# Reading a nanobody interface, one swap at a time

Target, a Brix domain-containing protein from the TACK group (possibly a single domain of it): MTILITTSRRTNQRTRRLAKELSWVIPFSIKINRGHMSLDDLRRLMYVKGFSKLIIITSRRGNPCTINFLYPSLKKFEYFLTLEIVGLKLQVDSKTHTILNEIQLRYIGGDKRIFEKLKTFIGEYLYDPLRKNGIKGYLSIREGEGHTILQFEDMDGEPIYPLLKVVLMRNELWC

Starting nanobody: QVQLQESGGGLVQPGGSLRLSCAASGTTIRDYVMGWYRQAPGKERELVASIIDDDLARYAESVEGRFTISRDNVKNTLYLQMNSLKPEDTAMYYCRDLDSDSWGQGTQVTVSS

Computed backbone of the complex, before any changes:
Amino acid sequence: MTILITTSRRTNQRTRRLAKELSWVIPFSIKINRGHMSLDDLRRLMYVKGFSKLIIITSRRGNPCTINFLYPSLKKFEYFLTLEIVGLKLQVDSKTHTILNEIQLRYIGGDKRIFEKLKTFIGEYLYDPLRKNGIKGYLSIREGEGHTILQFEDMDGEPIYPLLKVVLMRNELWC
Amino acid sequence: QVQLQESGGGLVQPGGSLRLSCAASGTTIRDYVMGWYRQAPGKERELVASIIDDDLARYAESVEGRFTISRDNVKNTLYLQMNSLKPEDTAMYYCRDLDSDSWGQGTQVTVSS
């Protein structure tokens, strides 16, 4: 089932870029520009186009803030997972452009709850043979210093961006 | 520069209700991530409820089912409807615009038996 990736309505270039790069590295995902669409407009679009899952990225002071993993229901979206972004490196920061058409999720370390929820939401193994110019890689969940690292990698273990440093959202929404 | 002004606090008995308002000026809040926070004496400020865009709301576990966050885009105002109030809800309540990281001055809610 296809994942739609977008932003909150108020956004910025870097947050839109993260949404785009995620769509390049997560098979069966598509980024759209949010524009003026309401959440109800998004839910209708998802129904018509066959999207079953939504990722919304919020921003704070010109930077990505939270990543929200959502399921549509009849009248609203339901939260499944919210991650606070505490660090980020993009393909644009490293002057690379890589598309993955096949990924395997791997738990190496970090918050196991994040891994289990990502596995449920994204899938443990994904292969989209229709995605052109894509290569095979991993999404590795690793331990960081006070956070969990979401790291895409090629088959040789070399980093593929985006790289995300995240924590489960706390009672304080601090980014 | 966005400016936020809370109102609607007061003294209420347990089981009562209050509706807090947060009037915004200097920008339109329609597209913002907004939230209500509270701080009891001697405690850290905590998230009570947040809202993304139209109505994607999230609540602290301690208030789920009792509080409702909403927004009126015509009046440029954020609301917190607080029902079934408990003494533990006693705190200074603050409105926050996450995008600009702006806070109001707060409105006191006191729930006493």

The site spans target strands carrying Ile56, Thr58, Tyr79 and Thr82, helical Leu39, loops bearing Arg9, Arg10 and Arg61, and the stretch from Met169 to Trp174.

All structures and binding effects here are computed, and none has been tested experimentally. Numbering runs sequentially along each chain, without an antibody scheme. Each trial makes swaps in the parent, the best nanobody so far.

## CDR2 and CDR3 against the strands

Problem 1. Does Ile52Leu in CDR2 make the binder less effective?

Solution. No, it is predicted to be more effective, and becomes the parent. Ile52 rests on target Thr58, whereas leucine, branching farther from the backbone, reaches Ile56, plausibly a better hydrophobic partner. Binder Leu56 also gains contact with target Leu39, and the salt bridge to target Arg9 passes from Asp54 to Asp53.

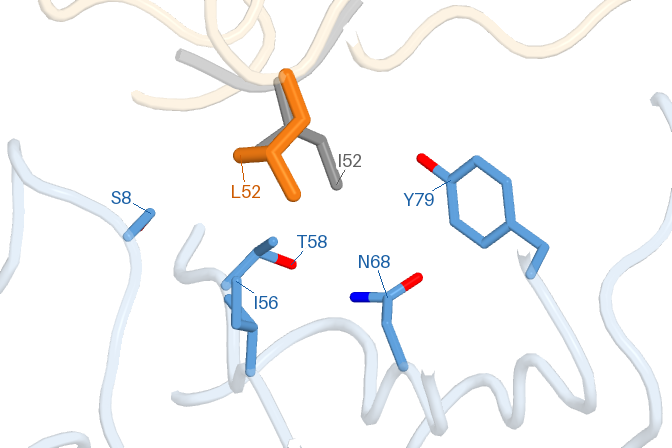
Ile52Leu near target Ile56 and Thr58, with the old side chain gray, the new one orange and target residues blue. These views use one predicted model apiece and draw its polar contacts as dashes; some don't hold up in repeat predictions, and the text doesn't count them.

Problem 2. Can I order Leu98Tyr in CDR3 without worrying about losing binding?

Solution. No, predicted binding drops sharply. Leu98 only grazes target Ser59 and Arg60, yet the tyrosine variant has no reliable placement. The ring may be too bulky here.

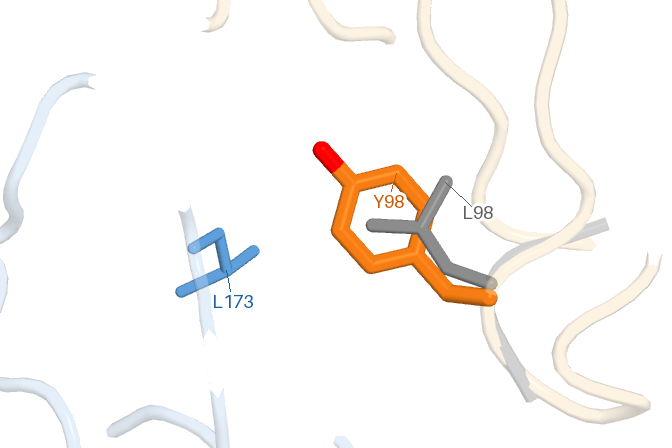
Leu98Tyr beside target Leu173.

Problem 3. Is the CDR2 variant Arg58Phe predicted to bind more strongly?

Solution. No, far more weakly. Arg58 lies against target Tyr79 and Met169 and hydrogen-bonds to Thr82. Phenylalanine cannot donate that bond, which may be why no convincing complex emerges.

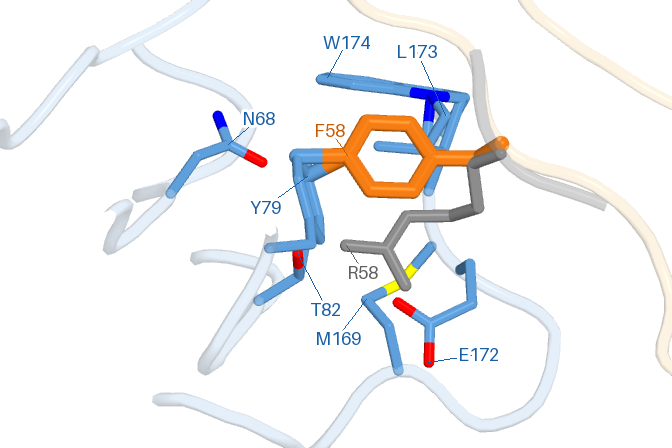
Arg58Phe with target Tyr79, Thr82 and Met169.

## Around Arg10 and Arg61

Problem 4. What is the predicted effect of Ser100Gln in CDR3?

Solution. Strongly negative. Serine brushes target Arg10 and Arg61, glutamine only Arg61. Binder Asp97 loses its salt bridge to Arg10, and Leu47 its packing on target Asn171, but these changes do not clearly explain so large a drop.

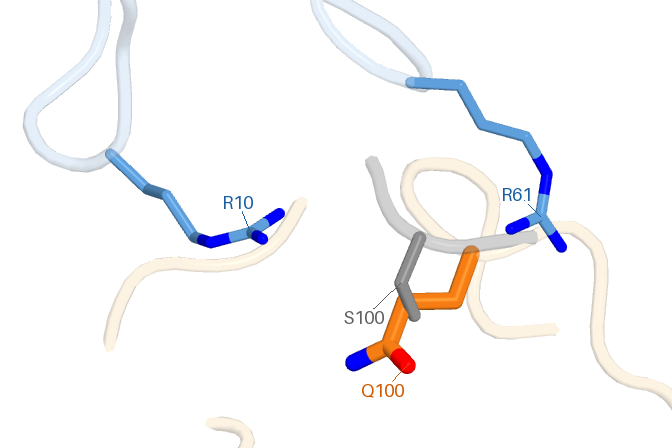
Ser100Gln near target Arg10 and Arg61.

Problem 5. Does Leu56Val/Asp99Arg, in CDR2 and CDR3, weaken the binder?

Solution. Yes, greatly in the prediction, leaving no dependable pose. Leu56 nestles among target Leu39, Leu70, Phe77 and Tyr79, which valine may be too short to reach. Asp99 pairs with target Arg10 and hydrogen-bonds to Ser59, so arginine would face like charges. Either swap could be responsible.

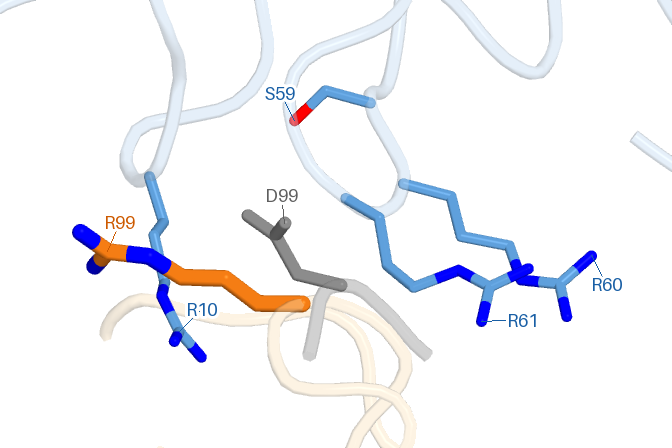
Asp99Arg laid onto the parent's pose, with target Arg10, Ser59 and Arg61.

Problem 6. Is Asp99Thr alone safe to order?

Solution. No, binding is expected to fall steeply. Threonine keeps the packing on target Arg10 and the backbone bond to Arg61, but loses the Arg10 salt bridge and the Ser59 hydrogen bond. A carboxylate seems to matter here.

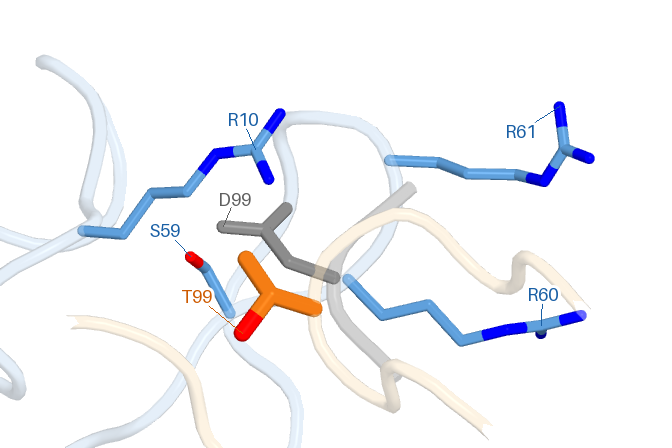
Asp99Thr among target Arg10, Ser59 and Arg61.

## CDR1 and the Tyr79 patch

Problem 7. Is Val33Ile/Arg58Phe, in CDR1 and CDR2, predicted to bind more tightly?

Solution. No, much more weakly, with no trustworthy pose. Val33 makes only glancing contact with target Ser8. Arg58Phe alone already does similar damage, so little can be learned about isoleucine.

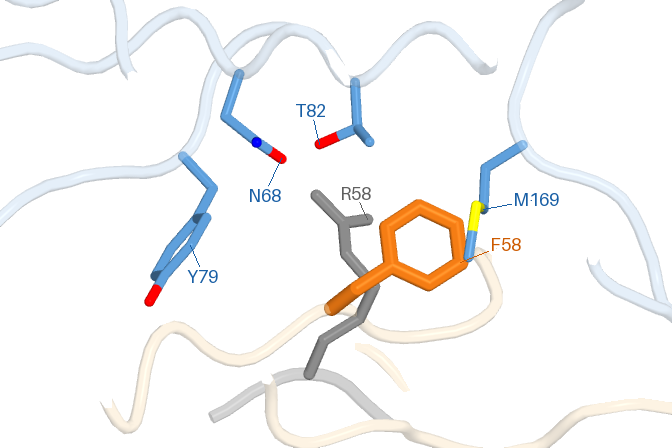
Arg58Phe facing target Asn68, Tyr79, Thr82 and Met169.

Problem 8. How does Thr28Ile/Arg58Lys affect predicted binding?

Solution. Negatively. Neither residue at CDR1 position 28 holds a steady target contact. Lys58 retains target Tyr79 and the Thr82 hydrogen bond but loses Met169. Lysine may be a partial substitute for arginine's broad, flat tip, though the swaps are not separated.

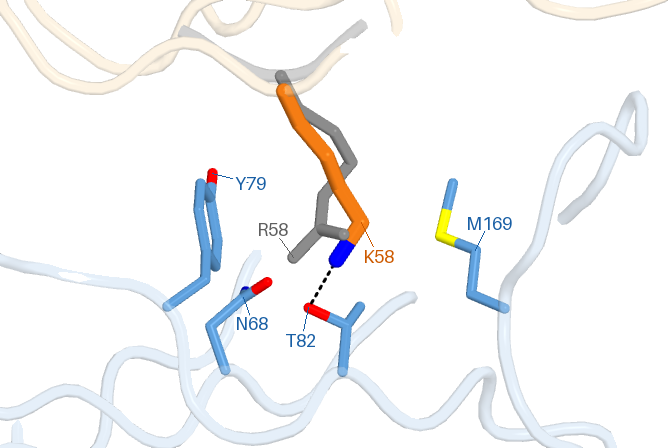
Arg58Lys beside target Tyr79, Thr82 and Met169.

## Near Arg9 and Ile56

Problem 9. Does Arg30Leu in CDR1 make the binder less effective?

Solution. No, it is predicted to be about equally effective, and the parent stays. Leucine removes a like charge near target Arg9, but the backbone hydrogen bond to that residue goes too. The two effects may cancel.

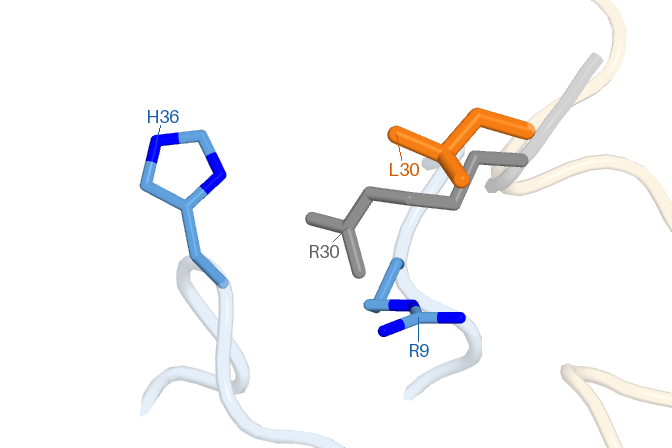
Arg30Leu near target Arg9 and His36.

Problem 10. Can I order Leu52Phe and expect binding to hold?

Solution. No, a large loss is predicted. Leu52 fits against target Ile56, while the phenylalanine variant cannot be placed with confidence. The space probably accepts a branched aliphatic chain more readily than a rigid ring.

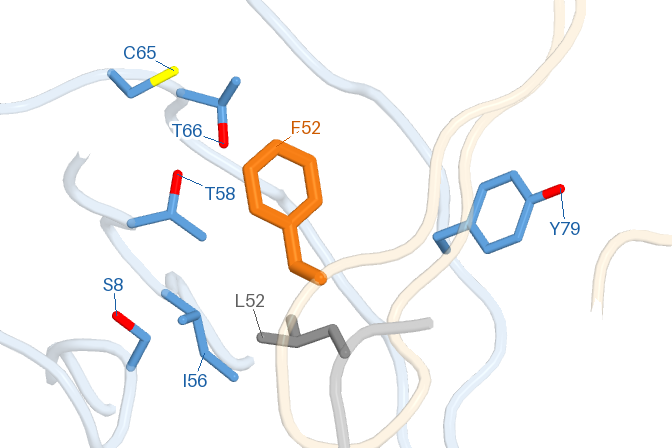
Leu52Phe near target Ile56, Thr58 and Tyr79.

Problem 11. Is Asp53Val/Asp97Glu, in CDR2 and CDR3, predicted to bind more strongly?

Solution. No, far more weakly, and its placement is uncertain. Asp53 bridges target Arg9 and Arg34 and hydrogen-bonds to the Leu39 backbone, none of which valine's side chain can do. Asp97 pairs with target Arg10, and glutamate preserves its charge. Valine is the likelier cause, but is not tested alone.

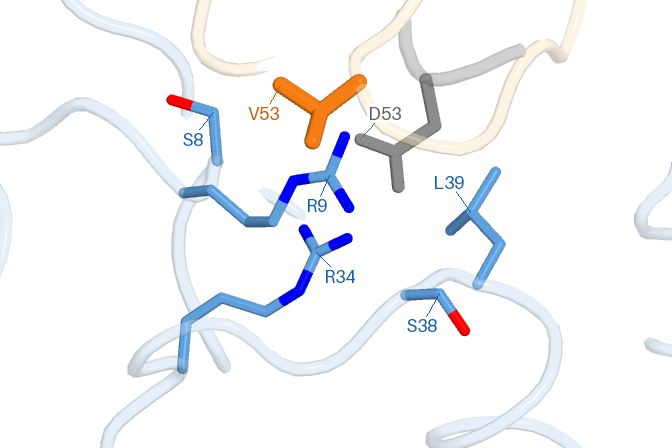
Asp53Val laid onto the parent's pose, with target Arg9, Arg34 and Leu39.

## The arginine loops and their neighbors

Problem 12. What is the modeled effect of Asp31Asn/Asp99Glu, in CDR1 and CDR3?

Solution. Positive, and this pair joins the parent. Asn31 replaces a salt bridge to target Arg9 with a hydrogen bond. Glu99 gives up the Arg10 salt bridge but keeps the Ser59 and Arg61 bonds, adding packing on Ser59 and a bond to the Arg60 backbone. Binder Leu98 now meets target Cys65. Longer reach at 99 may help, although neither swap can be credited alone.

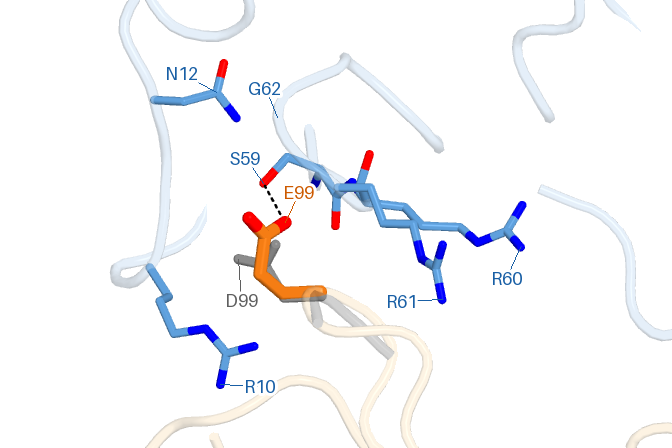
Asp99Glu with target Arg10, Ser59, Arg60 and Arg61.

Problem 13. Does Leu98Val cost the binder any effectiveness?

Solution. No, predicted binding is comparable, and the parent keeps leucine. Valine trades contact with target Cys65 for Trp174. Given the tyrosine result, this position seems to suit modest aliphatic side chains.

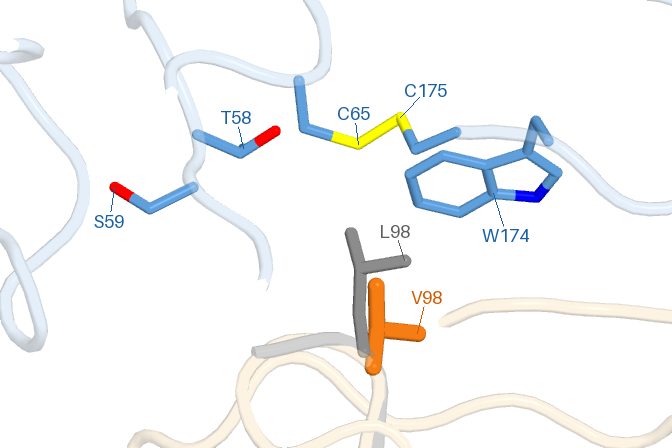
Leu98Val near target Cys65 and Trp174.

Problem 14. Can I order Arg58Gln/Glu99Trp without risking binding?

Solution. No, modeled binding falls drastically and no credible pose remains. Glutamine shortens and neutralizes the side chain serving target Tyr79 and Thr82. Tryptophan puts a large ring where a carboxylate bonds to target Ser59. Both could contribute.

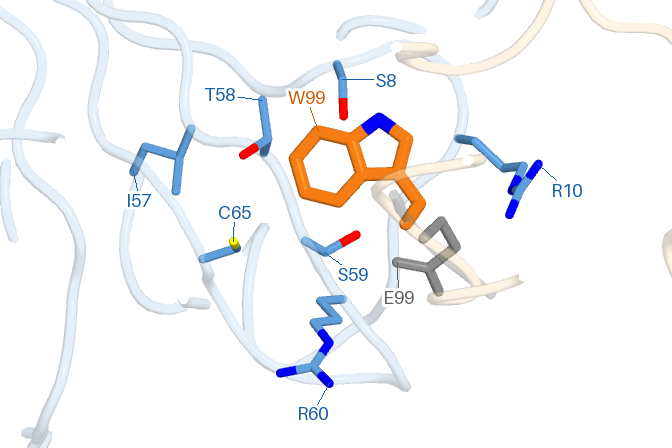
Glu99Trp laid onto the parent's pose, with target Arg10, Ser59 and Arg60.

Problem 15. Is the CDR1 variant Tyr32Asp predicted to bind more strongly?

Solution. Yes, and it becomes the parent. Tyrosine only packs against target Arg10, while aspartate also forms a salt bridge, a likely source of the gain. Binder Thr27 and Arg30 gain hydrogen bonds to target Arg10 and Arg9, respectively. Meanwhile, Asp97 loses its Arg10 bridge and Glu99 its bond to the Arg60 backbone.

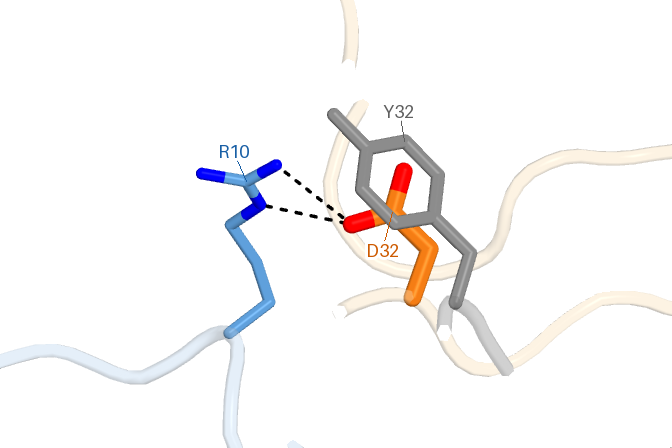
Tyr32Asp beside target Arg10.

Problem 16. What does Leu52Phe/Asp101Asn, in CDR2 and CDR3, do to predicted binding?

Solution. The effect is strongly negative, with no well-defined complex. Asn101 lacks the charge for Asp101's salt bridges to target Arg60 and Arg61. However, Leu52Phe alone is similarly damaging in an earlier parent, so the cost of asparagine is unknown.

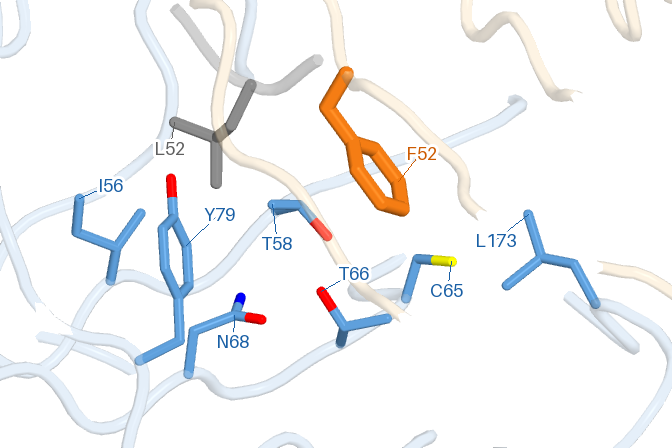
Leu52Phe among target Ile56, Thr58 and Cys65.

## What the target wants

The best design comes from trial 15 and carries Asp31Asn/Tyr32Asp/Ile52Leu/Asp99Glu. It is predicted to bind far better than the start, with a confidently modeled interface.

Its sequence: QVQLQESGGGLVQPGGSLRLSCAASGTTIRNDVMGWYRQAPGKERELVASILDDDLARYAESVEGRFTISRDNVKNTLYLQMNSLKPEDTAMYYCRDLESDSWGQGTQVTVSS

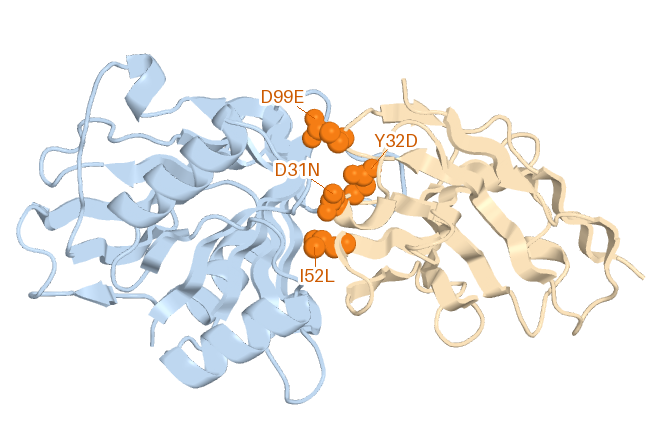
The whole final complex, with the target pale blue, the binder pale orange and side chains that differ from the start as orange spheres.

The predictions favor well-placed carboxylates along the target's arginine loops: binder Asp32 at Arg10, Asp53 between Arg9 and Arg34, and Glu99 bonded to Ser59. Asp101 pairs with Arg60 and Arg61, though neither it nor Asp53 is changed alone. Charge is not needed everywhere, since neutral Asn31 is accommodated at Arg9 and position 30 takes arginine or leucine.

Against the strands, they favor binder Leu52 on target Ile56, Leu56 in the hydrophobic patch around Phe77, and Arg58 reaching Tyr79 and Thr82. Position 98 accepts leucine or valine.

They disfavor the aromatic rings tried at 52, 58 and 98, threonine at 99, and glutamine in place of Ser100. Even a position that scarcely touches the target can be costly to enlarge.